# Reading an antibody interface with 4-hydroxy-4-methyl-2-oxoglutarate aldolase

The target is 4-hydroxy-4-methyl-2-oxoglutarate aldolase: MGSEKFPAPVADLCDANASLILTGELRILDPVFQPYGQCRSFSGRVVTMRVLEHNAGLRALLEAPGEGRVLLLDGGGSKRCALIGGTLAEVARRSGWAGAVVNGCVRDVDDVNGCAIGVRALASNPRKPGKRGATEMHVDVDVGGAVVRDGEWLYTDSDGIIVCDREIYG

The starting binder is an antibody Fv: VH: EVQLVQSGAEVKKPGSSVKVSCKASGGTLSISAISWVRQAPGQGLEWMGGIYAILGYLNYAQKFQGRVTITADESTSTAYMELSSLRSEDTAVYYCARSGLFEPYLESWGQGTLVTVSS VL: NFMLTQPHSVSESPGKTVTISCTRSSGPISSRNVYWYQQRPGSAPTTVIYRGDKLASGVPDRFSGSIDSSSNSASLTISGLKTEDEADYYCQSYDSSTSNWVFGGGTKLTVL

The predicted pose of the binder on its target:
Amino acid sequence: MGSEKFPAPVADLCDANASLILTGELRILDPVFQPYGQCRSFSGRVVTMRVLEHNAGLRALLEAPGEGRVLLLDGGGSKRCALIGGTLAEVARRSGWAGAVVNGCVRDVDDVNGCAIGVRALASNPRKPGKRGATEMHVDVDVGGAVVRDGEWLYTDSDGIIVCDREIYG
Amino acid sequence: EVQLVQSGAEVKKPGSSVKVSCKASGGTLSISAISWVRQAPGQGLEWMGGIYAILGYLNYAQKFQGRVTITADESTSTAYMELSSLRSEDTAVYYCARSGLFEPYLESWGQGTLVTVSS
Amino acid sequence: NFMLTQPHSVSESPGKTVTISCTRSSGPISSRNVYWYQQRPGSAPTTVIYRGDKLASGVPDRFSGSIDSSSNSASLTISGLKTEDEADYYCQSYDSSTSNWVFGGGTKLTVL
């Protein structure tokens, strides 16, 4: 891989795979996420995680080898606190994650934007998350108007975010 | 690489409880999920529940809800499954099995623990 | 909530090829979410196929997995059958909506 680029722009993926949009296998997320981090484009297999206003155990999970995966962190859409900040973005980068999509907020935006990783989130919020709470892994999450399932493929660039139940090409 | 060693066989009376242990060696439970799967004589595999120790995440199959308790002790790298109100149909081999954090399939299995429930 | 249905038994001669099916009752079957286990008598299960068609470490390449979307099923195929392949085989999928692991009923393979 040369510069670790996408196989094609997200718009081209949608055009090339229009039949999968019709079947519901390929879904386009609602345009509610803001870009963070230095990587404005990223893709990979999704790991789903659901929390509410806490990030207990998230550091230890991100320290495991990411192998180019994308974390889909469903915070239930809460904007009352952040779930990921600068430290966790750097952990994710160091451990080989392609990026994260957060149905919730980020903090330490200047630090996150200095990190060679991609993050999408609803907004920023300076308040830190709680340290305790229930966490669910590998669950279906309803994010951006679509159900996203663990092990699906996510692709994002400046045009938006798409998910598909299989790897796609332009 | 991670090996799972379970406690030994047990003979129990109806109405009692059993607690089976599952110790991880060559790794820790903190980066794993542990599932419990049972197999009655001549029958197939049946998932009972599981735990992600680092997250405190527990899930139980509906059939066993209220009778099964799954716990983990990270300091000893040991998971436990306790099944209460035992009946003769609970006679089975009980397996623990490990998955990694990000692949939900059962990649390593313990040797099994035979639990016999007879009066 | 879905079920995975397998034939109860299959048999075939050494050197031949056998296919074991696994049909999902509701919702689409997906290669991202199909796993196959082998269990010899008296032993714990071991993984042979993960993510629909990928061989687990140490598994001979005469084992293969596939998905057929039109029948909503997965298949485990074993070519060049050997007597050591005689075992029970289970398919499995993870139900992400309930966080439950669903096993098929199992298939006893006899190598005559």

Numbering runs sequentially along each chain and follows no antibody scheme. Binder residues are marked VH or VL, and unmarked residues belong to the target. Every structure and every effect on binding described here comes from computation, with nothing measured at the bench.

The site has a largely nonpolar patch around Val47, Met49, Leu61 and Trp97, a loop from Thr135 to Asp140, and a charged region where Arg45, Arg69 and Arg149 mix with Glu67, Asp150 and Asp165. At the start, VH covers the patch, and both chains reach the loop and the charged region.

## 1. Leucine in place of VH Phe102

If this mutant were made, would it lose its grip on the target?

Result: No, its predicted grip is tighter than the starting design's, and it becomes the current lead.

In CDR-H3, the phenylalanine rests against Val47, Leu61, Ala64, Arg69 and Trp97. Leucine keeps all these partners, so the contacts alone do not explain the gain. Its smaller, branched shape may fit more comfortably.

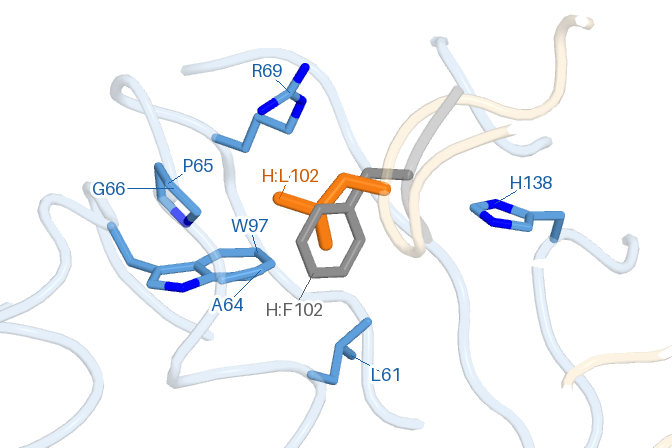
Leucine (orange) replaces VH Phe102 (gray) among target Leu61, Ala64, Arg69 and Trp97 (blue). Dashes in these pictures mark polar contacts in a single prediction; the discussion ignores those that don't recur across predictions.

## 2. Glutamate in place of VL Arg32

Does this mutant lose or gain affinity relative to the current lead?

Result: It loses a great deal of predicted affinity and is set aside.

This CDR-L1 arginine lies against Gly151 and the like-charged Arg149, hydrogen-bonds to the Asp150 backbone and forms a salt bridge with Asp165. The mutant cannot be placed reliably on the target, so repulsion from the nearby acids is only a plausible explanation.

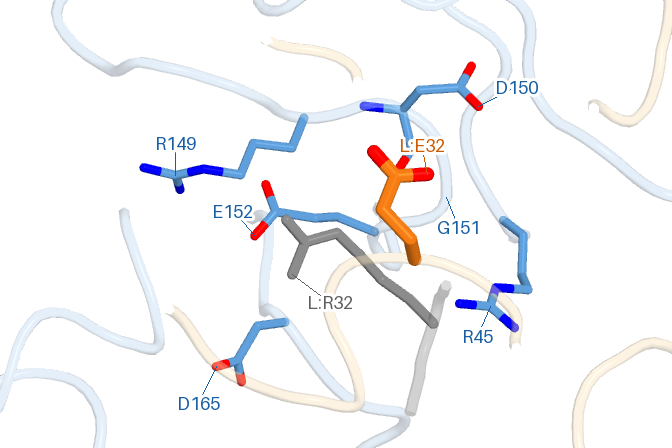
Glutamate replaces VL Arg32, shown with target Arg149, Asp150 and Asp165.

## 3. Aspartate in place of VL Ser30

In short, what is the expected effect on binding?

Result: It is expected to diminish binding, so serine stays.

The CDR-L1 serine only grazes Asp165, whereas aspartate makes a salt bridge with Arg45. Other VL contacts form too, but VH Tyr52 loses its contact with Met137 and its hydrogen bond to His138, and VH Leu102 leaves Val47. The losses on VH may outweigh the gains on VL.

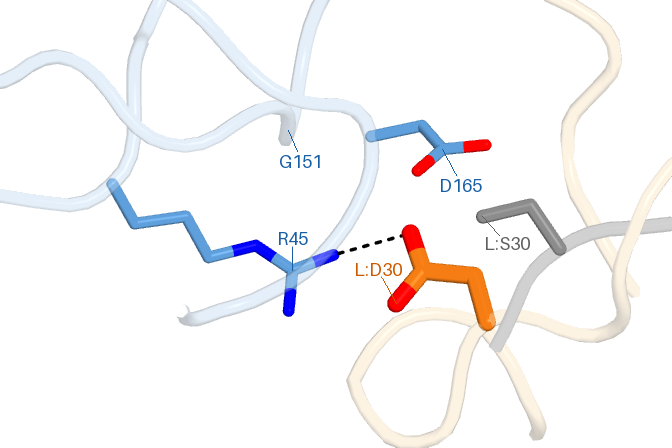
Aspartate replaces VL Ser30 near target Arg45 and Asp165.

## 4. Lysine in place of VL Arg32

Put plainly, does this replacement help or harm?

Result: It harms predicted binding, and the current lead stands.

Lysine keeps the positive charge but gives up arginine's contacts with Arg149, Asp150, Gly151 and Asp165. It lies against Arg45 instead, hydrogen-bonding to it through its own backbone. Charge alone apparently does not reproduce what arginine's broad guanidinium group does here.

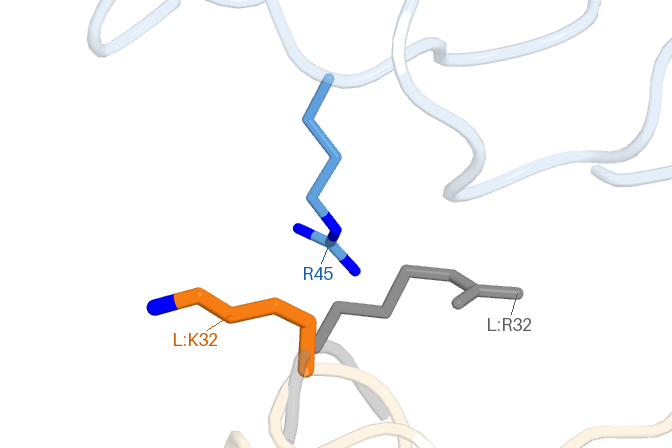
Lysine replaces VL Arg32 beside target Arg45, with the old binder laid onto the new pose.

## 5. Phenylalanine in place of VH Leu55

Should you prioritize this mutant when choosing binders to make?

Result: Yes, predicted binding rises. It becomes the current lead, carrying VH Leu102 with it.

The CDR-H2 leucine touches Gly57, Thr135 and Met137. Phenylalanine keeps these and also reaches Met49. Aromatic rings pair well with methionine, and the larger side chain probably fills this spot more completely.

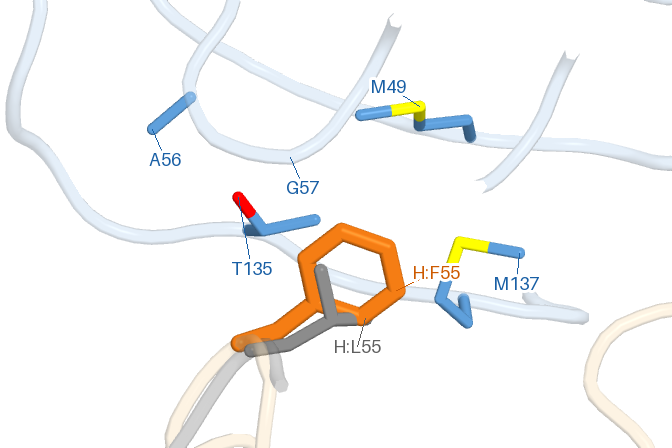
Phenylalanine replaces VH Leu55 among target Met49, Gly57, Thr135 and Met137.

## 6. Alanine in place of VH Tyr57

Would this replacement loosen the binder's grip?

Result: No, the modelled grip stays about the same. The current lead keeps tyrosine.

This CDR-H2 ring lies along Thr135, Glu136 and Met137, while alanine scarcely reaches Thr135. The ring's contacts therefore seem to contribute little, however extensive they look.

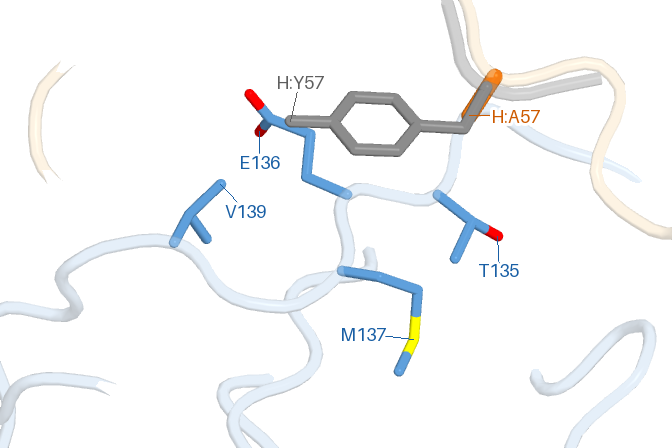
Alanine replaces VH Tyr57 near target Thr135, Glu136 and Met137.

## 7. Asparagine in place of VH Phe55

Is affinity gained or lost against the current lead?

Result: Predicted affinity falls sharply, so phenylalanine stays.

Asparagine hydrogen-bonds to Thr135 but abandons the packing against Met49, Gly57 and Met137. VH Tyr52, VH Tyr57 and VH Leu102 also lose contacts. The order at this position, phenylalanine over leucine over asparagine, suggests that nonpolar bulk is worth more here than a hydrogen bond.

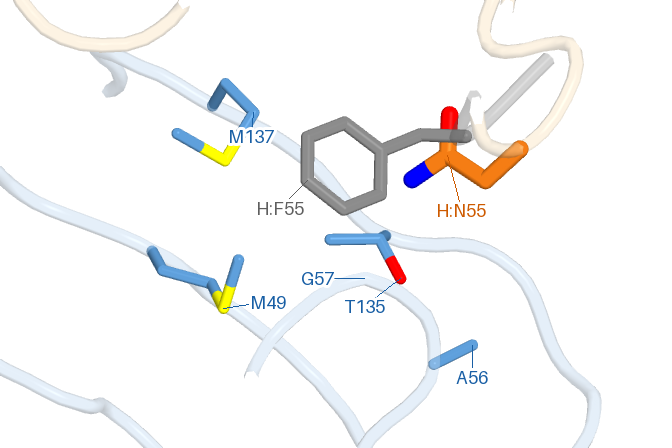
Asparagine replaces VH Phe55 near target Met49, Thr135 and Met137.

## 8. Aspartate in place of VL Arg32

What effect on binding should you expect?

Result: Binding is expected to diminish greatly, and the replacement is dropped.

In the current lead, the arginine lies against Arg149, Gly151 and Glu152, with hydrogen bonds to Arg45 and the Asp150 backbone. Aspartate, like glutamate, yields no trustworthy model of the complex. The shared outcome suggests that negative charge is unwelcome near Asp150, Glu152 and Asp165.

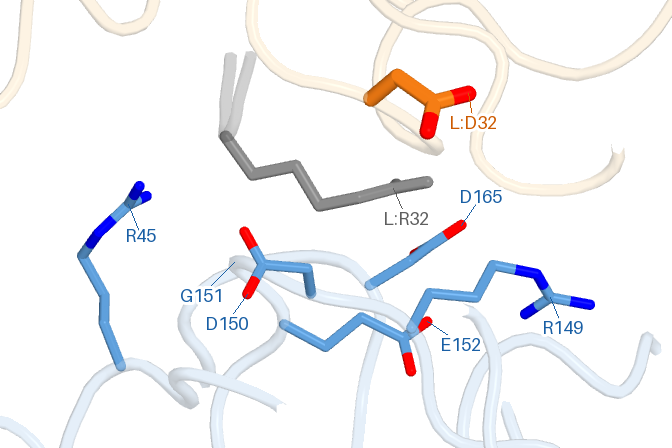
Aspartate replaces VL Arg32 near target Arg149, Asp150 and Glu152, with the mutant laid onto the earlier pose.

## 9. Tyrosine in place of VL Arg51

Does this mutant help binding or harm it?

Result: Neither, really, by prediction. The current lead is unchanged.

The CDR-L2 arginine touches Arg45 and sits near Arg69, both like charges. Tyrosine instead meets Asp150 and Gly151, hydrogen-bonding to the former. The whole binder shifts, gaining some VH contacts and losing others, which may offset any relief from repulsion.

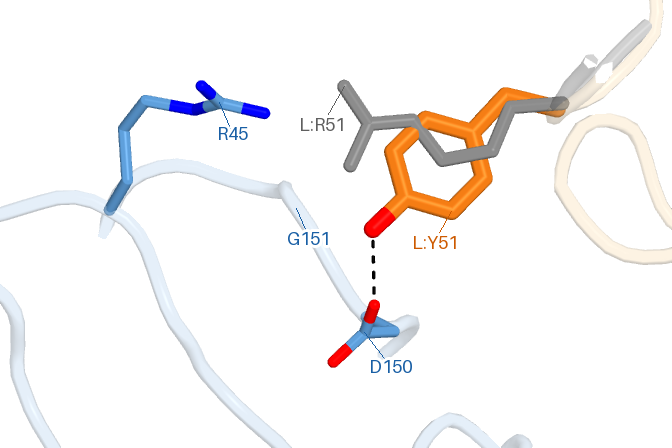
Tyrosine replaces VL Arg51 near target Arg45, Asp150 and Gly151, with the old binder laid onto the new pose.

## 10. Aspartate in place of VH Tyr57

Does this mutant deserve priority among the binders you make?

Result: No, predicted binding falls steeply, and it is left behind.

Aspartate gives up the ring's packing and merely brushes Thr135. Farther away, the salt bridge from VH Glu103 to Arg45 disappears. Alanine sheds the same ring harmlessly, so the likely problem is a negative charge close to Glu136.

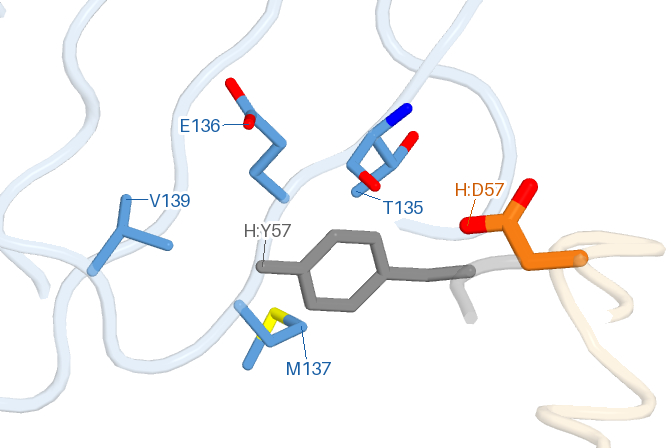
Aspartate replaces VH Tyr57 near target Thr135, Glu136 and Met137.

## 11. Arginine in place of VH Tyr57

If you made this mutant, would it hold the target less firmly?

Result: Yes, its predicted grip loosens, so tyrosine remains.

Arginine trades the ring's packing for a salt bridge with Glu136. Meanwhile VH Tyr52 comes off His138, and VL Ser30 and VL Arg32 lose hydrogen bonds. The position seems to prefer uncharged side chains, perhaps because charged ones pay to shed water, with the salt bridge softening arginine's penalty.

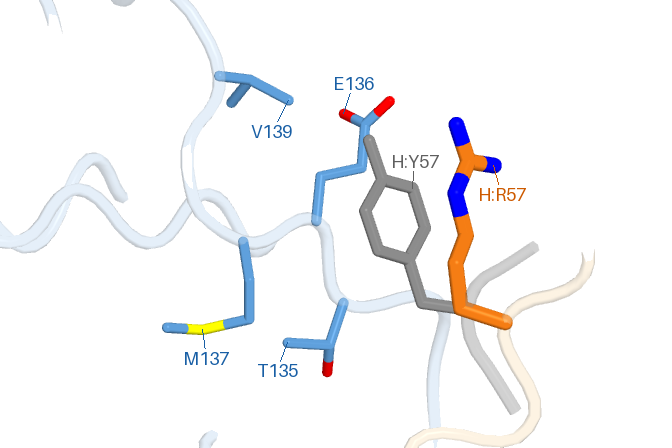
Arginine replaces VH Tyr57 beside target Thr135, Glu136 and Met137.

## 12. Threonine in place of VH Pro104

Compared with the current lead, does affinity go down or up?

Result: Predicted affinity rises greatly, and this mutant becomes the current lead.

The CDR-H3 proline makes only glancing contact with Asp150, whereas threonine settles against His138. Nearby, the VH Leu102 backbone gains a hydrogen bond to Arg69, although that leucine leaves Val47 and VH Glu103 loses its bridge to Arg45. Removing proline's backbone constraint may let the loop seat itself better.

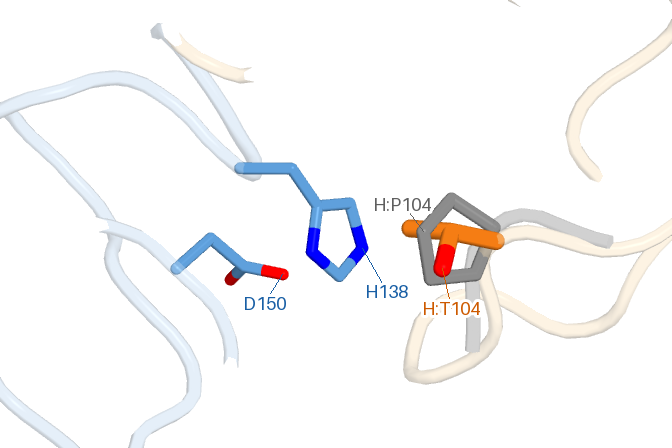
Threonine replaces VH Pro104, shown with target His138 and Asp150.

## 13. Serine in place of VL Arg32

Briefly, what should this replacement do to binding?

Result: It is expected to have almost no effect, and arginine is retained.

By now the arginine rests on Arg45 and Trp153. Serine hardly reaches Arg45, but VL Asn33 gains a hydrogen bond to that residue, and VL Ser30 gains one to the Asp165 backbone. These neighbors may compensate. Lysine and the acids are compared in earlier leads, so this tolerance could depend on the present arrangement.

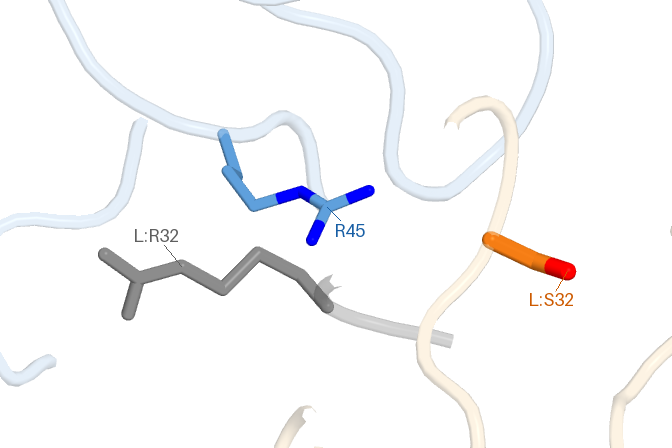
Serine replaces VL Arg32 near target Arg45, with the old binder laid onto the new pose.

## 14. Serine in place of VH Glu103

Is this replacement a help or a harm?

Result: It badly harms predicted binding, so glutamate stays.

This CDR-H3 glutamate forms a salt bridge with Arg69, despite lying close to Glu67. Serine is short and uncharged, and the mutant has no dependable placement on the target. Loss of the salt bridge is the likely cause.

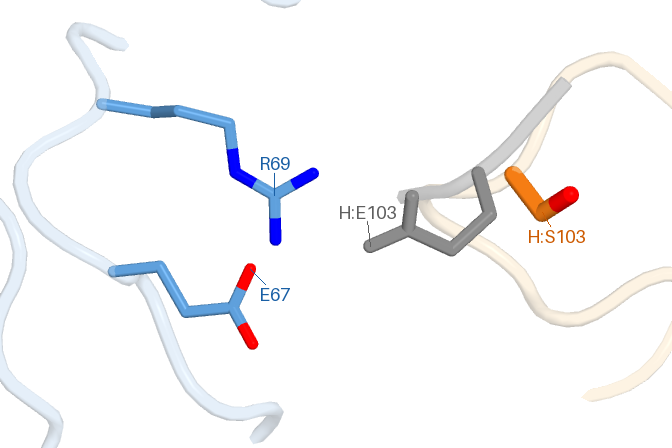
Serine replaces VH Glu103, shown with target Glu67 and Arg69.

## The best design and what the target wants

The best design carries VH Phe55, VH Leu102 and VH Thr104, and is predicted to bind far better than the start.

Its sequence is: VH: EVQLVQSGAEVKKPGSSVKVSCKASGGTLSISAISWVRQAPGQGLEWMGGIYAIFGYLNYAQKFQGRVTITADESTSTAYMELSSLRSEDTAVYYCARSGLLETYLESWGQGTLVTVSS VL: NFMLTQPHSVSESPGKTVTISCTRSSGPISSRNVYWYQQRPGSAPTTVIYRGDKLASGVPDRFSGSIDSSSNSASLTISGLKTEDEADYYCQSYDSSTSNWVFGGGTKLTVL

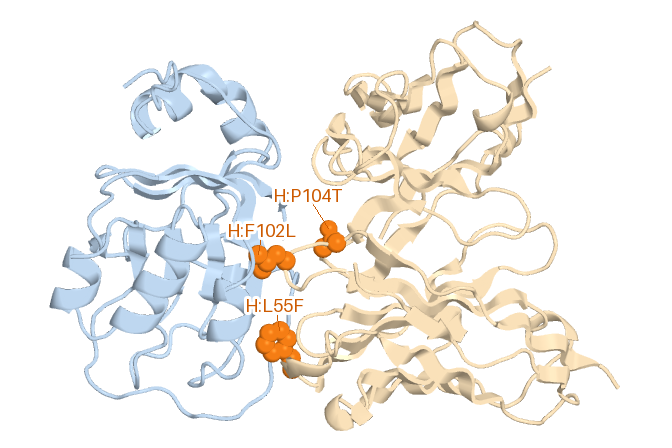
The final complex shows the target in pale blue and the binder in pale orange, with side chains that differ from the start as orange spheres.

The predictions favor an interface carried by CDR-H3 and CDR-H2. In CDR-H3 they favor leucine over phenylalanine at VH 102 against Leu61 and Trp97, glutamate at VH 103 facing Arg69, and threonine over proline at VH 104 beside His138. In CDR-H2 they favor a large nonpolar ring at VH 55, reaching Met49 and Met137. VH Tyr52, VH Leu101, VL Tyr94 and VL Ser96 also hold the target loop around His138, though no mutant tests them.

There appears to be more freedom at VH 57 (tyrosine or alanine), VL 51 (arginine or tyrosine) and, in the best design, VL 32 (arginine or serine). The predictions disfavor either charge at VH 57, acids or lysine at VL 32, aspartate at VL 30, and small polar side chains at VH 55 or VH 103. A new salt bridge or hydrogen bond is not enough on its own, so weigh it against what the rest of the interface gives up.